Scientist: The target is a DUF6894 domain-containing protein from the Rhizobium/Agrobacterium group.

Target sequence: MPQYFFDLENGAGFLKDSDGRNLPDDVAIQKELAAILLDVAGDELNGIDPFTAEVTVRDQENGVVMKGTLSFRAA

Starting minibinder: SLRLSRRLERRLARLAAKIGRRLIRALREAGITAAEIDIDGPSPDEEAFIAELTFERDGETRAIIVRIPVAAVLAELRRQ

Modelled complex:
């Protein structure tokens, strides 16, 4: 299975993924990306204050294969 | 293609539910009450909390917009 790396950027800073995960296809990558963003959202939620988090997915050649962003706000 | 779309739709629905539960939990942990939202928060009749999830691949972007009505949040907070 190919290996992918999930780098996180949010208001607290930047975290580069050095461990990676072996995932079989794009659907698995999207699920993991959404799961990471959702976990970050759970930690970042503070009342109704807006926030944004971004995850960049890299392959083993450091090519960017996908990006995910989660933003939260009241409207 | 259709089978993948239906699977994606079900996963998006589960994601929306997770975001709603996380919002409720965060509000309770911060001590924010339904009364405080009613007085100083967004209008329950017309407003919602918006979580927008975007995926970008090969220059193409897809967005999932999860709208959680303020009234639904207040109702859930009041169920304690």
């Amino acid at each position: 299975m190919p290996q992918y790396f999930f780098d996180l950027e949010n208001g607290a800073g930047f975290l580069k993924d050095s461990d990676g995960r072996n995932l079989p296809d794009d659907v698995a990558i999207q699920k993991e990306l959404a799961a990471i963003l959702l976990d970050v959202a759970g930690d970042e939620l503070n009342g109704i204050d807006p926030f944004t988090a971004e995850v960049t997915v890299r392959d083993q050649e450091n090519g960017v294969v996908m990006k995910g962003t989660l933003s939260f706000r009241a409207a | 293609s259709l089978r993948l779309s239906r699977r994606l739709e079900r996963r998006l629905a589960r994601l929306a539910a997770k975001i709603g539960r996380r919002l409720i939990r965060a509000l309770r942990e911060a001590g924010i009450t339904a009364a405080e939202i009613d007085i100083d928060g967004p209008s329950p009749d017309e407003e919602a909390f918006i979580a927008e999830l975007t995926f970008e691949r090969d220059g193409e972007t897809r967005a999932i917009i999860v709208r959680i009505p303020v009234a639904a949040v207040l109702a859930e907070l009041r169920r304690q």

Colleague: All the structures and binding outcomes here are computed predictions, and none has been measured.

Scientist: The first design makes two binder substitutions, R21->A in helix 1 and A51->W in strand 2. R21 has no steady target contact, while A51 only grazes the target's L70, S71 and F72. What happens?

Colleague: The pair comes out far ahead in the prediction and becomes the parent sequence for what follows. A21 rests against target L38, and W51 against A41, L70 and F72. The pose shifts, bringing binder A16 to target F72 and binder R28 into a hydrogen bond with Q30, while binder E47 and L53 leave A75 and L37. Tryptophan plausibly fills a hydrophobic gap, and alanine may let the helix sit closer, but the credit cannot be divided.

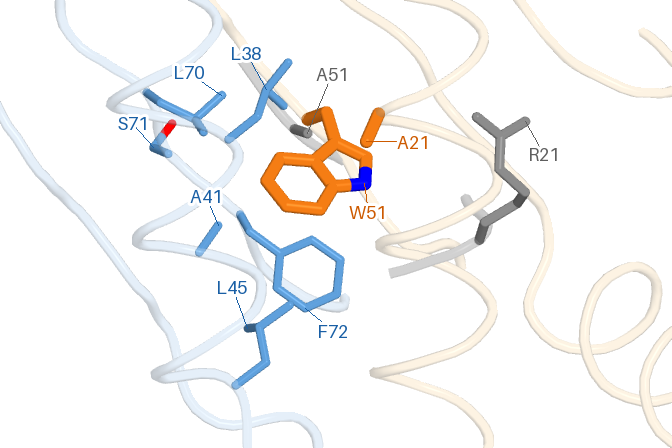
Binder A51->W and R21->A, with old side chains gray, new ones orange, and target L38, A41, L45, L70, S71 and F72 blue. In every panel, a dashed line is a polar contact in that particular model; the text follows the consensus of the predictions, so the two can differ.

Scientist: Binder E52, in strand 2, makes a backbone hydrogen bond with target S71. What does E52->V do?

Colleague: It is predicted to be neutral, so the parent sequence stays. Valine keeps the same bond. Strands pair through their main chains, which probably explains why this change of side chain matters little.

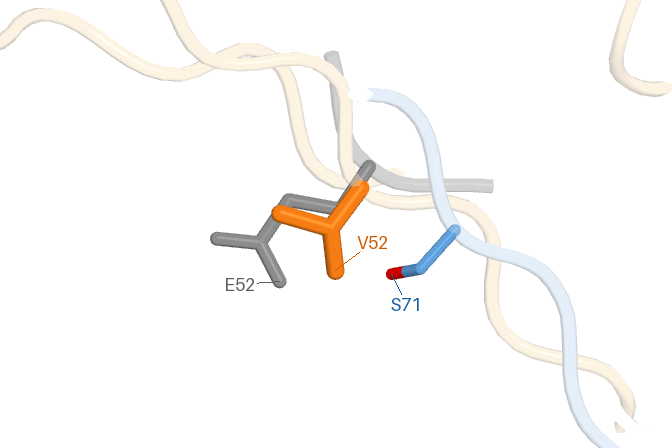
Binder E52->V beside target S71.

Scientist: In helix 1, binder A17 only brushes target L45. How does A17->F fare?

Colleague: It is predicted to improve binding and is carried forward. F17 lies against target A41, G42 and L45. Binder R14 also reaches L45, and binder R25 meets L38 and forms a salt bridge with D39, although binder A16 loses F72. Alanine and glycine leave room on a helix surface, so the target probably offers a shallow seat for the aromatic ring.

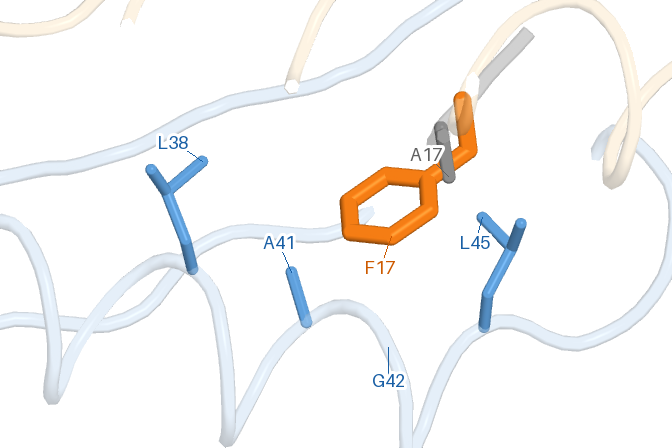
Binder A17->F with target L38, A41, G42 and L45.

Scientist: What about reversing a charge with E46->R? This binder loop residue makes only glancing contact with target A75.

Colleague: The prediction is essentially unchanged, and E46 stays. Arginine is just as marginal a neighbor of A75, so neither charge seems to have a partner there.

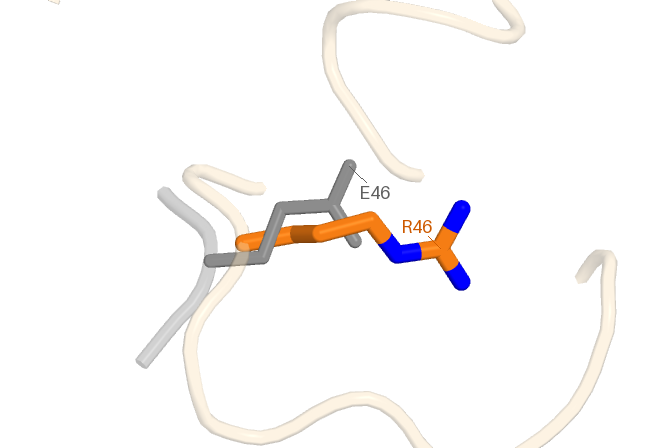
Binder E46->R, with no target residue near enough to be drawn.

Scientist: The next design combines I50->M and E52->K in strand 2. Their backbones pair with target R73 and S71, respectively, and I50 also leans against R73.

Colleague: That combination is predicted to be deleterious and is dropped. M50 and K52 preserve those contacts, so the local picture doesn't explain it. Farther off, binder A13 loses target G47 and I48, and binder R14 loses a hydrogen bond to the G42 backbone, while binder A16 regains F72. Methionine may support the strand less well than branched isoleucine, or lysine may be unwelcome near target R73, but neither substitution is isolated.

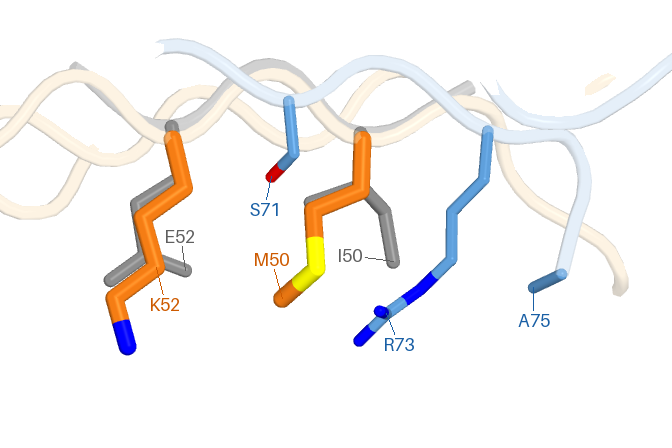
Binder I50->M and E52->K with target S71, R73 and A75.

Scientist: Binder F49, also in strand 2, sits among target I48, F72 and A74. What comes of F49->D?

Colleague: It is predicted to impair binding severely, so the parent sequence keeps F49. The binder can no longer be placed reliably on the target, leaving no new contacts to describe. Aspartate probably fails on two counts, removing a broad nonpolar surface and putting a charge where burial is costly.

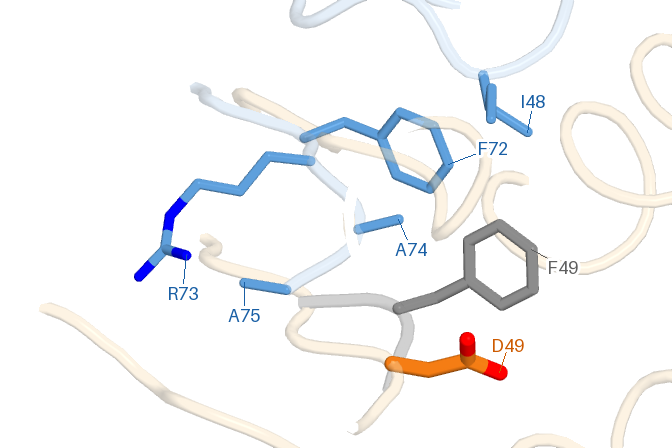
Binder F49->D, overlaid on the parent's pose, with target I48, F72, R73, A74 and A75.

Scientist: And W51->G together with R57->Q, along the same strand? In the parent sequence, W51 contacts target F72 and R57 forms a salt bridge with target D26.

Colleague: This design falls far behind in the prediction and is discarded. It has no trustworthy pose either. Glycine removes the aromatic ring and tends to loosen a strand, while glutamine lacks the charge for a salt bridge. I suspect losing tryptophan matters more, but the paired substitutions can't establish that.

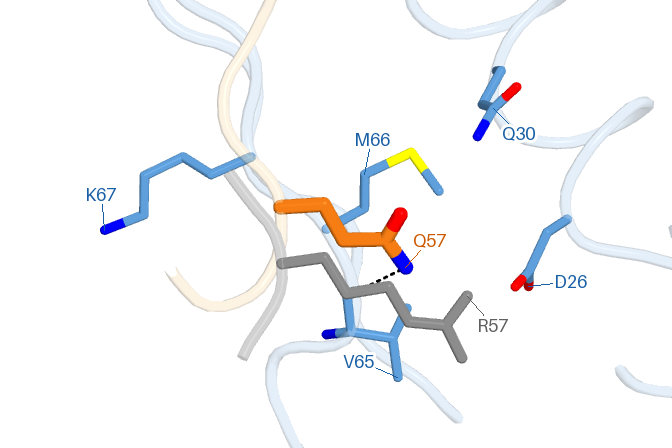
Binder R57->Q with target D26, Q30, V65, M66 and K67.

Scientist: Back in helix 1, binder R28 now just skims target Q30, K31 and A34. What does R28->V give?

Colleague: It is predicted to be strongly beneficial and joins the parent sequence. V28 nestles against target K31 and A34. Binder E29 gains contact with K31, binder T33 with Q30, and binder A16 with F72. A compact nonpolar side chain likely fits against the alanine and the lysine's hydrocarbon stem, letting the helices approach. Removing a positive charge beside target K31 may help too.

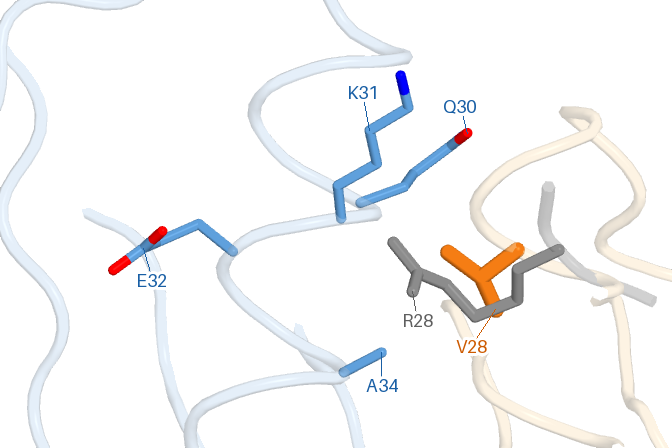
Binder R28->V with target Q30, K31, E32 and A34.

Scientist: Binder E47, in the loop before strand 2, rests on target A75. How does E47->D compare?

Colleague: It comes out level in the prediction and isn't kept. The shorter aspartate hardly reaches A75, and binder A13 replaces A16 against target F72. The loop contact appears to contribute little.

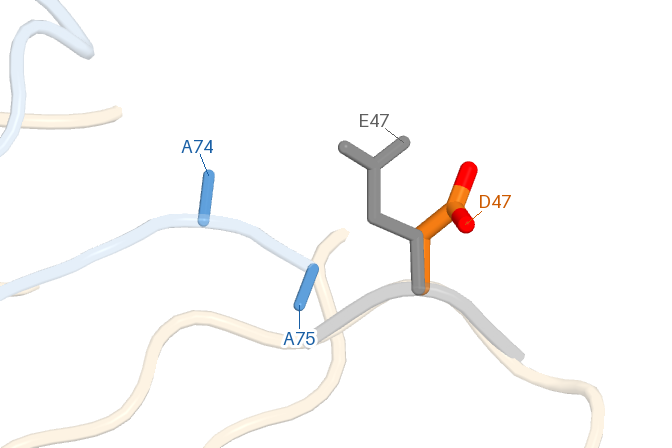
Binder E47->D near target A74 and A75.

Scientist: Another design pairs E52->T with A63->R. Binder E52 has its backbone bond to target S71, and A63, in strand 3, has no consistent target contact.

Colleague: Together they are predicted to be neutral, and neither is adopted. T52 keeps the bond and R63 stays off the interface, which likely accounts for the tolerance. Packing of binder A16 on target F72 and binder R57 on target D26 disappears without evident cost.

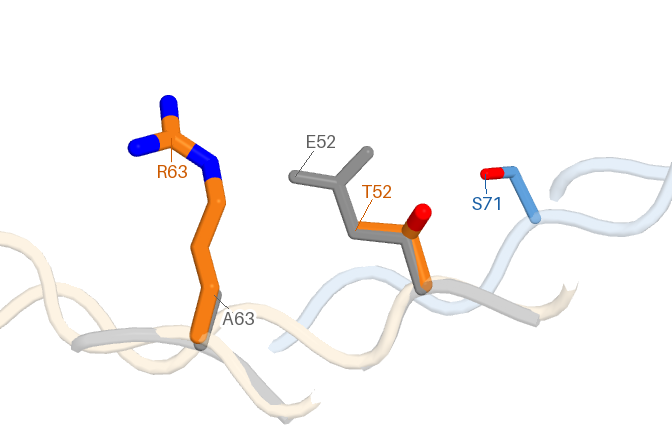
Binder E52->T and A63->R with target S71.

Scientist: Binder E56, in strand 2, pairs with the backbone of target K67. What is the effect of E56->D?

Colleague: Predicted binding is about the same, so E56 remains. Aspartate makes the same main-chain hydrogen bond and keeps the charge, suggesting that the extra length of glutamate is unimportant here.

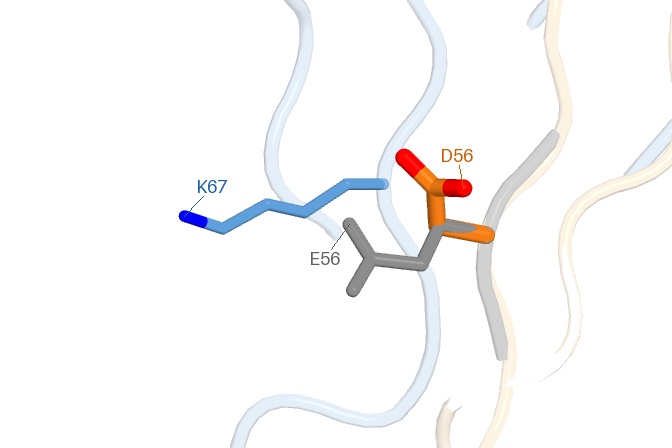
Binder E56->D beside target K67.

Scientist: What about E52->T alone, at the strand position that pairs with target S71?

Colleague: This too is neutral in the prediction and is set aside. The backbone bond persists, though binder A16 slips off target F72. With glutamate, valine and threonine all comparable, position 52 seems to work mainly through its backbone.

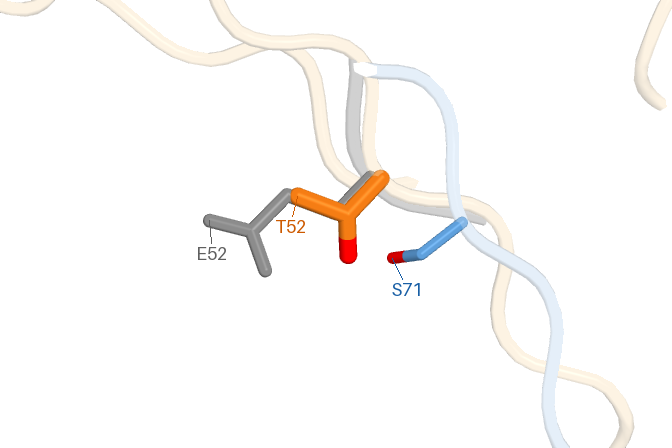
Binder E52->T beside target S71.

Scientist: Binder E29, in helix 1, lies against target K31 and forms a salt bridge with it. How does E29->D do?

Colleague: It comes out even with the parent sequence in the prediction and isn't retained. D29 scarcely touches K31, and the bridge is gone. Exposed salt bridges compete with water and often add little, which may be the case here.

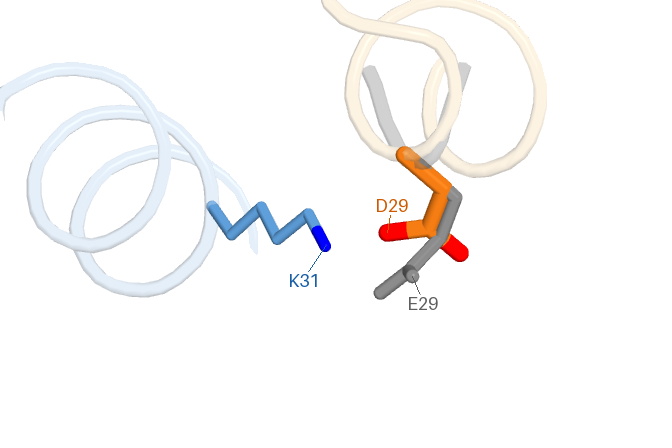
Binder E29->D near target K31.

Scientist: Now take R6->N with I24->F, both in helix 1. Binder R6 has no lasting target contact, and I24 lightly touches target L38.

Colleague: The pair is predicted to make no real difference, so the parent sequence stands. N6 remains uninvolved, while F24 presses on target L38 and L70. Binder A21, V28 and W51 gain contacts with target L38, Q30 and A41, respectively. However, binder A13 and A16 lose I48 and F72, and binder R25 loses its bridge to D39. The larger ring may simply trade some interactions for others.

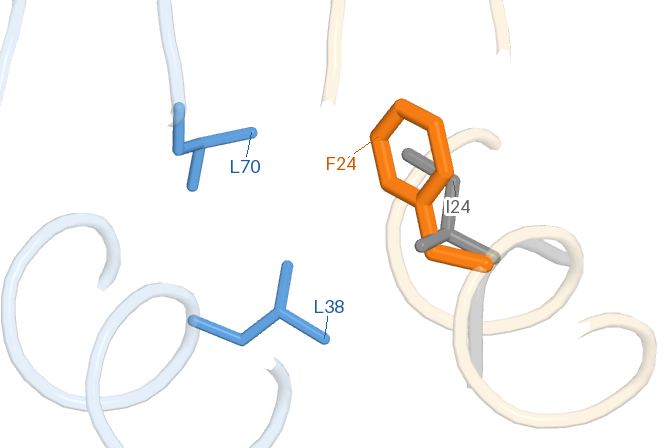
Binder I24->F with target L38 and L70.

Scientist: What of A48->L with R57->H, at opposite ends of strand 2? Binder A48 pairs with the backbone of target A75. R57 contacts target D26 and M66, with a salt bridge to D26 and a hydrogen bond to the V65 backbone.

Colleague: The predicted effect is neutral, and neither goes forward. L48 keeps the backbone pairing. H57 hydrogen bonds to D26 and still touches M66, which may be enough to stand in for arginine.

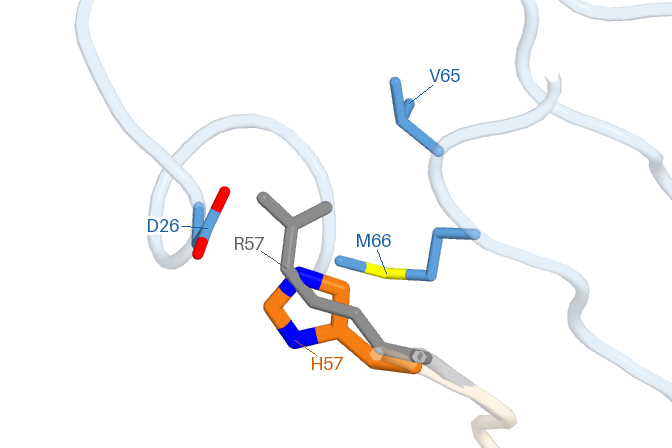
Binder R57->H with target D26, V65 and M66.

Scientist: Binder A13, in helix 1, sits against G47 and I48 in a target loop. What happens with A13->W?

Colleague: It is predicted to be neutral, so alanine stays. W13 spreads over target I48, D49, F72, R73 and A74, and binder T54 gains a hydrogen bond to the T69 backbone, but binder F49 loses I48. Tryptophan may be competing for surface that F49 already covers, so the wider contact brings no net gain.

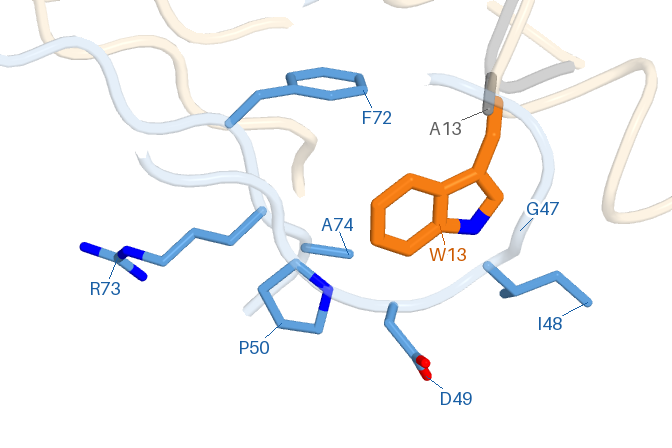
Binder A13->W with target G47, I48, D49, P50, F72, R73 and A74.

Scientist: Which design is best overall?

Colleague: The one carrying A17->F, R21->A, R28->V and A51->W. It comes out far ahead of the start in the prediction, with a confidently modelled interface.

Final sequence: SLRLSRRLERRLARLAFKIGARLIRALVEAGITAAEIDIDGPSPDEEAFIWELTFERDGETRAIIVRIPVAAVLAELRRQ

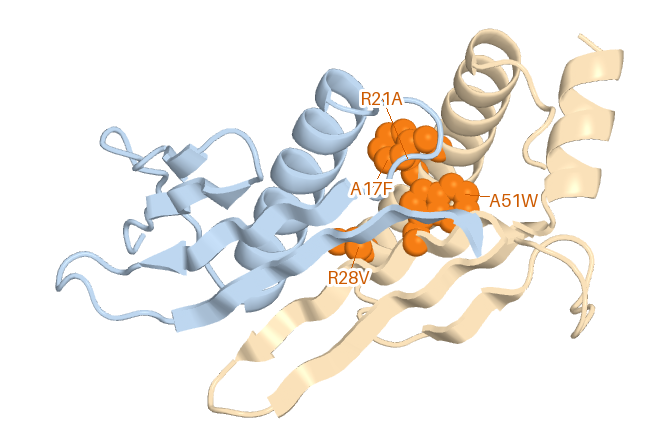
The whole final complex, with the target pale blue, the binder pale orange, and side chains that differ from the start as orange spheres.

Scientist: So what does this target want from a binder?

Colleague: The predictions favor a strand that pairs with the target's strand from K67 to A75, using the backbones of binder positions 48, 50, 52, 54 and 56. Between those, they favor hydrophobic side chains: aromatic F49 and W51 around target F72, accompanied by L53 and F55, which these designs never vary. On the binder's helix, they favor an aromatic ring at 17 over target A41, G42 and L45, and a compact nonpolar residue at 28 against K31 and A34. A small residue at 21 may help, though it only arrives together with W51.

They argue against aspartate at binder position 49, glycine at 51 combined with glutamine at 57, and methionine at 50 combined with lysine at 52. Peripheral changes at binder 29, 46 and 47 matter little, as does extra bulk at 13 or 24. The predicted gains appear to come from matching nonpolar side chains to the available space without displacing their neighbors.